# Antibody mutations at an arginine-bearing site on thioredoxin

An arginine on a surface loop is the most distinctive residue of this site on thioredoxin, a small redox protein, here from Gammaproteobacteria. The site also takes in a stretch of helix and a loop tryptophan.

Target sequence: MTNQVIKLNDQNFESLNKKDAKLVVRLWAEWCAPCQMMSPIYEQVADNLADENIIMGELNIDDFPSVAAKLAVRSIPTVVVFKNGKEINRSVGMMPAPELQALILKD

Starting antibody Fv: VH: EVQLVQSGAEVKKPGSSVKVSCKASGYTRTYVYMHWVRQAPGQGLEWIGEILTAILRTNYNQKFKDRATLTVDKSTSTAYMELSSLRSEDTAVYYCARPPTGAGINTESGIWGQGTLVTVSS VL: DIQMTQSPSSVSASVGDRVTITCKASQGINNDLAWYQQKPGKSPKLLIYAASSLQSGVPSRFSDSGSGTDFTLTISSLQPEDFATYFCQQFYGTSHTFGGGTKVEIK

In silico complex, binder last:
Amino acid sequence: MTNQVIKLNDQNFESLNKKDAKLVVRLWAEWCAPCQMMSPIYEQVADNLADENIIMGELNIDDFPSVAAKLAVRSIPTVVVFKNGKEINRSVGMMPAPELQALILKD
Amino acid sequence: EVQLVQSGAEVKKPGSSVKVSCKASGYTRTYVYMHWVRQAPGQGLEWIGEILTAILRTNYNQKFKDRATLTVDKSTSTAYMELSSLRSEDTAVYYCARPPTGAGINTESGIWGQGTLVTVSS
Amino acid sequence: DIQMTQSPSSVSASVGDRVTITCKASQGINNDLAWYQQKPGKSPKLLIYAASSLQSGVPSRFSDSGSGTDFTLTISSLQPEDFATYFCQQFYGTSHTFGGGTKVEIK
């Protein structure tokens, strides 16, 4: 079984973003074909980083539009990386696992 | 098929207001921006602002923020742009548009209404 | 606001010519740029979004290049239906400014 990617909502996004860990948020929607193709890549990276102090989450923009709007999302898939409650990195579009890991591990 | 149908042309006097409607058909998505753009005769395109229809959050070009109001009536799938304190330089064709979205997401992005001519004359 | 400087303002060309239009942003905008075609009396039509994503139904003779601040739209072999005005638009900043436009006219 792959590592658990946390399903984010308007409540747990705020609380997880306060923890002493990086928070990684993948923004997606059901109608987004590139998002579907990215899911196994994102799960693989979550497994690869399981021993790191990193929380891997995903947010459905149709279910939680207020959170997506707070993050100024205009395109999907998008990955946003938070540290200490602040956005430190972002990338738009599907990417391979090594590129995604580099995005997440960058300070 | 997705269409944006705007209200008809208007003739207004300086100092008055205009409210242009934009009725959407074929939309089923909730996280959608509607943009408003104008074009004065013989001139380029000017972005007025946007509204995120899911939560009614607006963002305006600073030039227009004191005079423009963007709203949506979800029950009729109709967006509105109201411009107050009209001047002669506000004479333009006003467009509603669905902005471009992320690469490869869908064919619904970049759809424009047919335009609404607003003429401001004394 | 991010200023978009589009050049040339007009170009006279013949069918079969290669036409190049440039847009320069006053600051970096990543790939957050779109190209539109507008014919007289008509609404603008989206051609290309986010650097090189051709919209459905747009001929392959249209292409773009660039990133950051300098962007180029190319029509590789001008056709009679390509005589129109072309605009760029950035959507990186809080206002989504357009370039001044380029009118492509028959020589």

All structures and effects described here are computed predictions about the interface, not measurements. Numbering is sequential along each chain. Antibody residues are marked heavy or light, and all others belong to the target.

At the start, heavy Tyr33 and Glu50 meet the target's Arg74, CDR-H2 lies along the helix carrying Pro65 and Ala69, and CDR-H1 reaches Trp31. Each design is compared with its parent, the best design up to that point.

## Design 1: heavy R29F/I105L

Heavy Arg29 in CDR-H1 rests against Trp31, while heavy Ile105 in CDR-H3 has no consistent target contact. The design is predicted to bind worse and is set aside. It yields no reliable pose, so the contacts cannot say which mutation is responsible.

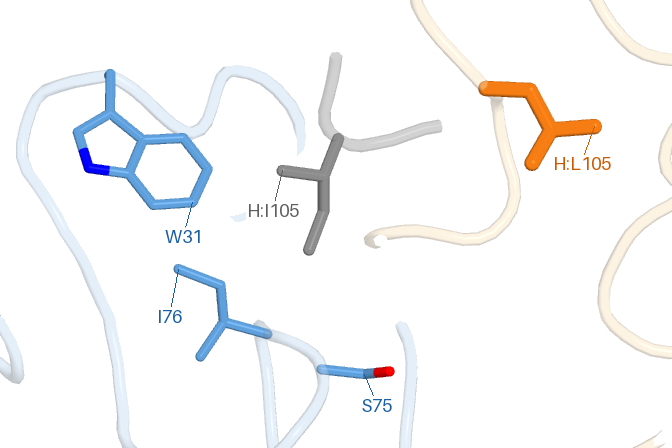
Heavy I105L is overlaid on the parent's pose near Trp31, Ser75 and Ile76, with the old side chain gray, the new one orange and target residues blue. Dashes in these pictures mark polar contacts in a single prediction; the text goes by what most predictions agree on, which may be fewer bonds.

## Design 2: heavy E50T

Heavy Glu50 in CDR-H2 forms a salt bridge with Arg74. With threonine, predicted affinity decreases, so glutamate stays. The new pose is uncertain, but a short, neutral side chain probably cannot replace the charge pairing.

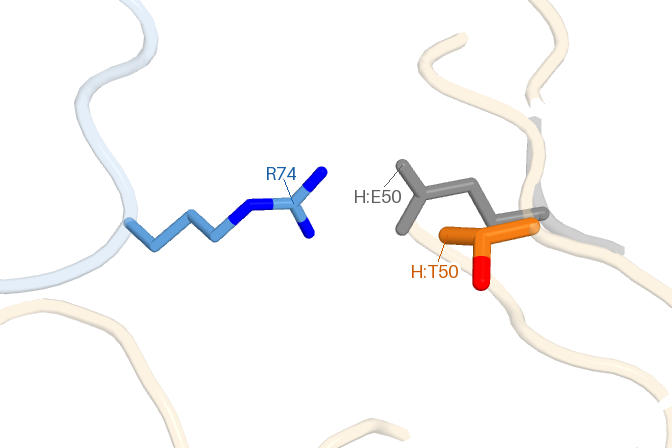
Heavy E50T is overlaid on the parent's pose beside Arg74.

## Design 3: heavy R57K

Heavy Arg57 in CDR-H2 lies against Ala69 and hydrogen-bonds to its backbone. Lysine is predicted to improve binding, and this design becomes the parent. Heavy Lys57 keeps the positive charge but only grazes Ala69, so the contacts do not explain the gain.

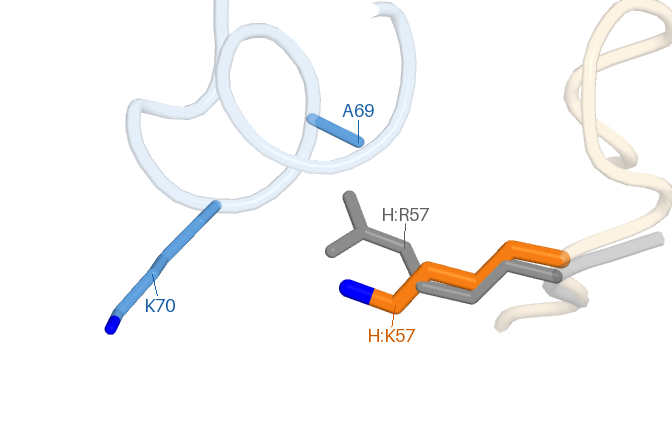
Heavy R57K is shown with Ala69 and Lys70.

## Design 4: heavy Y31V

Heavy Tyr31 in CDR-H1 nestles among Ile61, Pro65, Ala68 and Val73, and hydrogen-bonds to the backbone of Ala68, Ala69 and Val73. Predicted affinity decreases sharply, and tyrosine is retained. The variant cannot be placed reliably. Valine is hydrophobic too, but presumably misses both the ring's reach and the hydroxyl that engages the target's main chain.

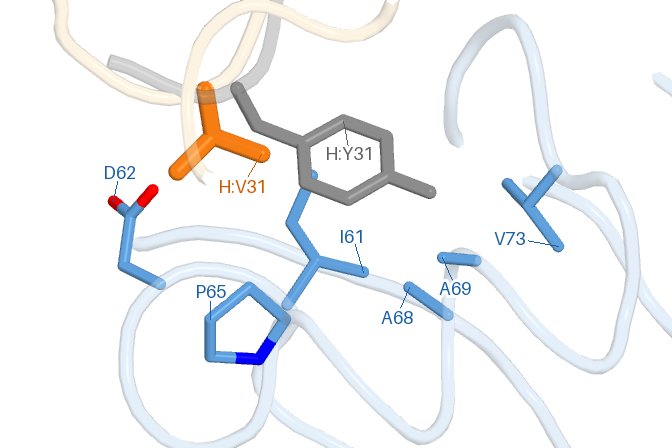
Heavy Y31V is shown with Ile61, Pro65, Ala68, Ala69 and Val73.

## Design 5: heavy P99E

Heavy Pro99 in CDR-H3 makes no lasting contact with the target. The glutamate variant is predicted to bind better and is carried forward. Heavy Glu99 adds its own salt bridge to Arg74. Further along the loop, heavy Thr101 and heavy Ala103 gain backbone-to-backbone hydrogen bonds with Ile76, and the threonine's backbone also bonds to Ser75. The charge pairing likely helps, and removing proline may free the loop to settle against the target.

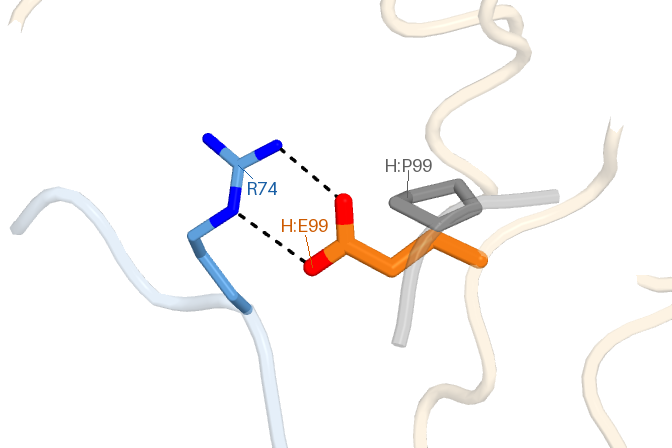
Heavy P99E is shown beside Arg74, with the old binder overlaid on the new pose.

## Design 6: heavy R29F/Y33W

In CDR-H1, heavy Arg29 contacts Trp31 and heavy Tyr33 lies against Arg74. Together the mutations are predicted to impair binding severely, and neither is kept. Heavy Trp33 still meets Arg74, but heavy Phe29 has no steady partner, and heavy Thr101 loses its bond to Ser75. Losing the Trp31 contact may contribute, though the bulkier ring at heavy position 33 could also be costly.

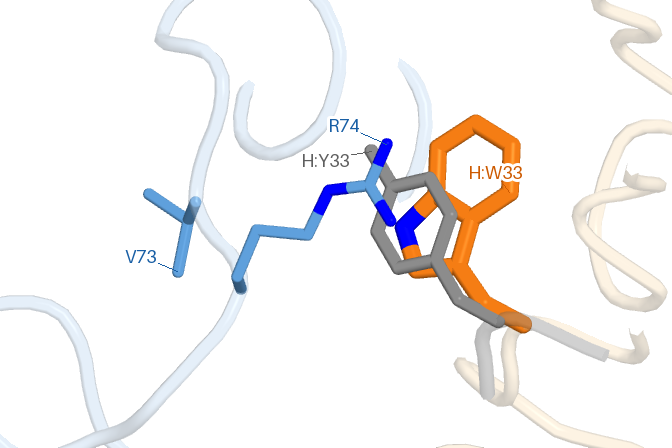
Heavy Y33W is shown with Val73 and Arg74.

## Design 7: heavy R29S

Heavy Arg29, the partner of Trp31, now changes alone. Serine is predicted to bind worse, leaving the parent in place. Heavy Ser29 still touches Trp31 and even hydrogen-bonds to it and to Asp62. These bonds apparently do not replace what arginine offers, perhaps a long, positively charged surface against the electron-rich indole.

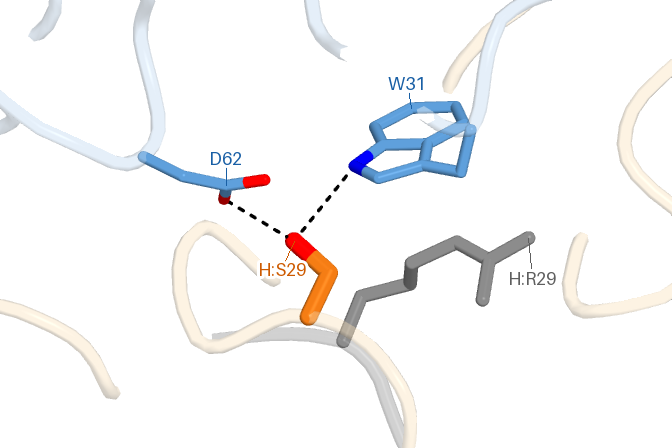
Heavy R29S is shown with Trp31 and Asp62.

## Design 8: heavy A54V

Heavy Ala54 in CDR-H2 sits against Pro65. Predicted affinity decreases with valine, which is dropped. The Pro65 contact persists, while heavy Glu99 gains packing against Arg74 and heavy Thr101 loses its bond to Ser75. These distant changes suggest that extra bulk at the helix shifts how the antibody sits.

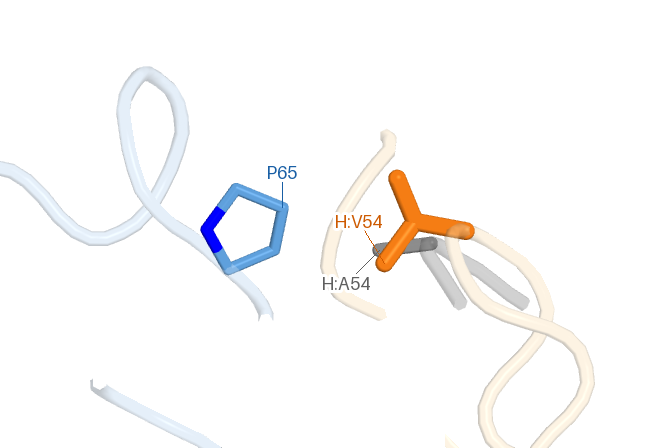
Heavy A54V is shown with Pro65.

## Design 9: heavy P100E

Heavy Pro100 in CDR-H3 only brushes Arg74. The mutation is predicted to impair binding, so proline remains. Heavy Glu100 is just as marginal a contact and forms no salt bridge. Heavy Thr101 now leans on Ile61, Arg74 and Ser75, but the loop's backbone bonds to Ser75 and Ile76 disappear. This proline probably holds the loop in a shape that allows backbone pairing.

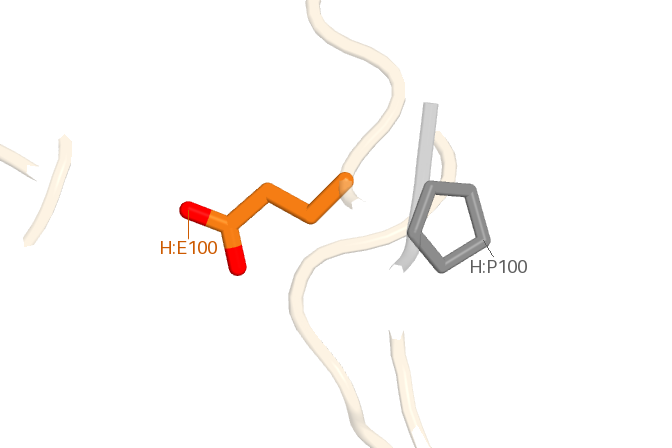
Heavy P100E is shown with no target residue near enough to draw.

## Design 10: heavy E99D/P100M

Heavy Glu99 pairs with the charge of Arg74, which heavy Pro100 skims. This design is predicted to bind worse and goes no further. Neither new residue contacts the target consistently, and the bond from heavy Thr101 to Ser75 is lost. Aspartate may be too short to reach Arg74, although its effect cannot be separated from the loss of proline.

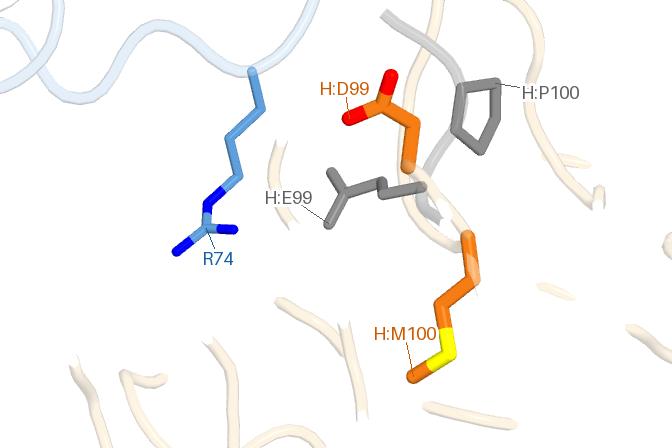
Heavy E99D/P100M is shown with Arg74.

## Design 11: heavy R29E/L52I

Heavy Arg29 lies against Trp31, and heavy Leu52 in CDR-H2 just reaches Ala69. Predicted affinity decreases greatly, so the parent stands. Heavy Ile52 keeps the faint contact, whereas heavy Glu29 lets go of Trp31, and heavy Thr101 again loses its Ser75 bond. A negative charge plausibly suits neither the indole nor nearby Asp62, but the isoleucine may share the cost.

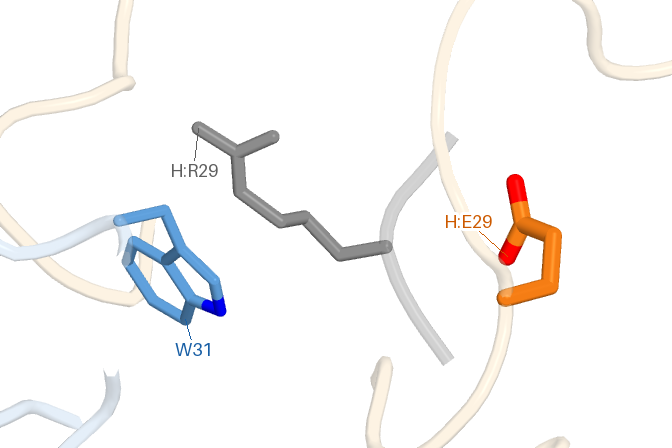
Heavy R29E is shown with Trp31.

## Design 12: light Y49F

Light Tyr49, a framework residue, makes only glancing contact with Arg74 in the parent. Predicted affinity is essentially unchanged, and the parent is kept. Light Phe49 grazes Ser75 instead, suggesting that the hydroxyl contributes little in this background.

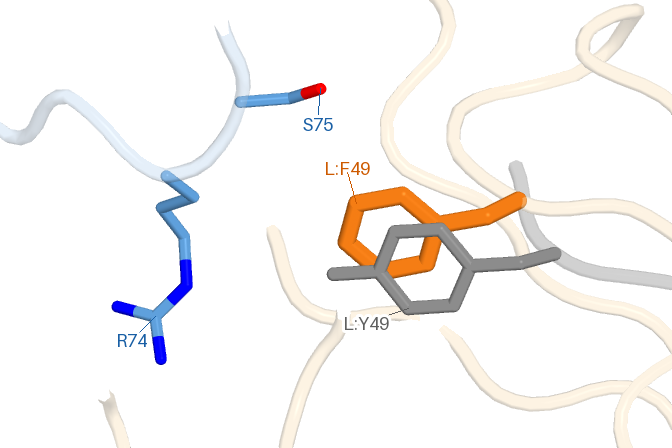
Light Y49F is shown with Arg74 and Ser75.

## Design 13: heavy Y31H/A54Y

Heavy Tyr31 fits against Ile61, Pro65 and Ala68 and bonds to the target's backbone, while heavy Ala54 also meets Pro65. The pair is predicted to bind far worse and is discarded. No dependable pose emerges. Histidine may fall short of the backbone, and the new tyrosine may crowd the helix, in line with the valine variants at both positions.

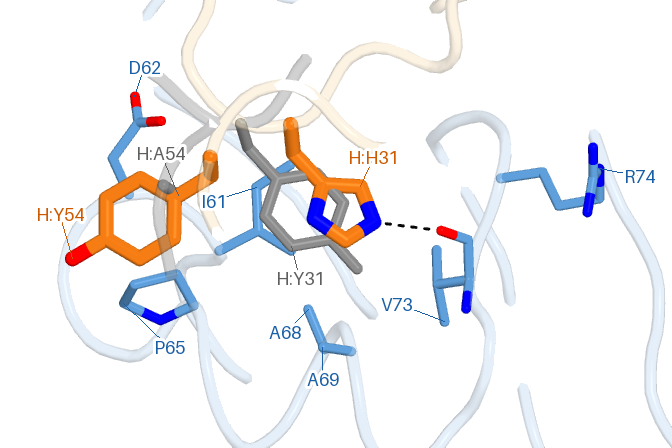
Heavy Y31H/A54Y is shown with Ile61, Pro65, Ala68, Ala69 and Val73.

## Design 14: heavy T30N/G102V

Heavy Thr30 in CDR-H1 hydrogen-bonds to Asp62, and heavy Gly102 in CDR-H3 lightly touches Trp31, Ser75 and Ile76. The combination is predicted to improve binding and becomes the parent. Heavy Val102 presses against Trp31, Cys32 and Pro34, and light Phe91 comes to rest on Arg74. Heavy Asn30 only brushes Asp62, and heavy Thr101 loses its Ser75 bond, which therefore seems dispensable. Covering the nonpolar patch is the likeliest benefit, though neither mutation is tested alone.

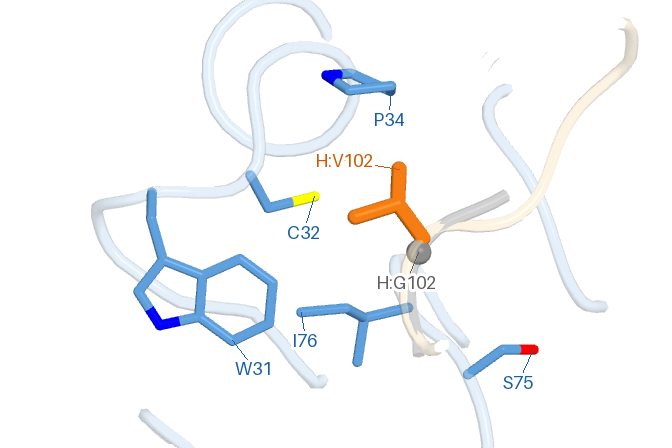
Heavy G102V is shown with Trp31, Cys32, Pro34, Ser75 and Ile76.

## Design 15: heavy A54L/light F91N

Heavy Ala54 contacts Pro65, and light Phe91 in CDR-L3 flanks Arg74. A large decrease in predicted affinity follows, and both mutations are dropped. Heavy Leu54 touches Asp62 as well as Pro65, while light Asn91 has no stable target contact. Crowding at the helix and loss of the ring beside Arg74 could both contribute.

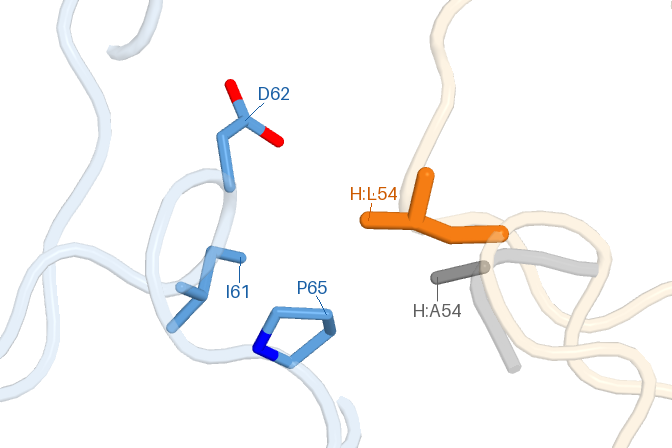
Heavy A54L is shown with Ile61, Asp62 and Pro65.

## What the target favors

Design 14 ranks best overall. It carries heavy T30N/R57K/P99E/G102V and is predicted to bind far better than the start, with a confidently modelled interface.

Its sequence: VH: EVQLVQSGAEVKKPGSSVKVSCKASGYTRNYVYMHWVRQAPGQGLEWIGEILTAILKTNYNQKFKDRATLTVDKSTSTAYMELSSLRSEDTAVYYCAREPTVAGINTESGIWGQGTLVTVSS VL: DIQMTQSPSSVSASVGDRVTITCKASQGINNDLAWYQQKPGKSPKLLIYAASSLQSGVPSRFSDSGSGTDFTLTISSLQPEDFATYFCQQFYGTSHTFGGGTKVEIK

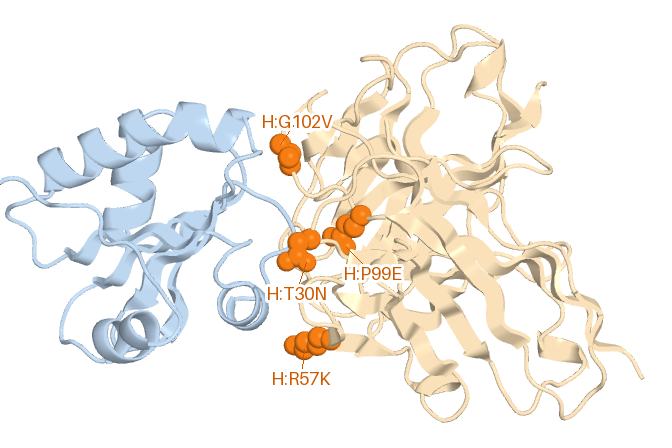
The final complex shows the target in pale blue and the antibody in pale orange, with side chains that differ from the start as orange spheres.

The predictions favor surrounding Arg74 with acids and aromatic rings: heavy Glu50 and Glu99 for salt bridges, and heavy Tyr33 and light Phe91 for packing. At the helix, they favor heavy Tyr31, which combines nonpolar contact with bonds to the target's backbone, and a small heavy Ala54 beside heavy Ile55 on Pro65. Around Trp31, they favor the long, cationic heavy Arg29 and probably a compact hydrophobic residue at heavy position 102. Heavy Pro100 appears to support the backbone pairing of CDR-H3 with Ile76.

The predictions argue against enlarging heavy Ala54, shortening or neutralizing the two glutamates, and replacing heavy Arg29, Tyr31 or Pro100, even when the substitution brings new contacts.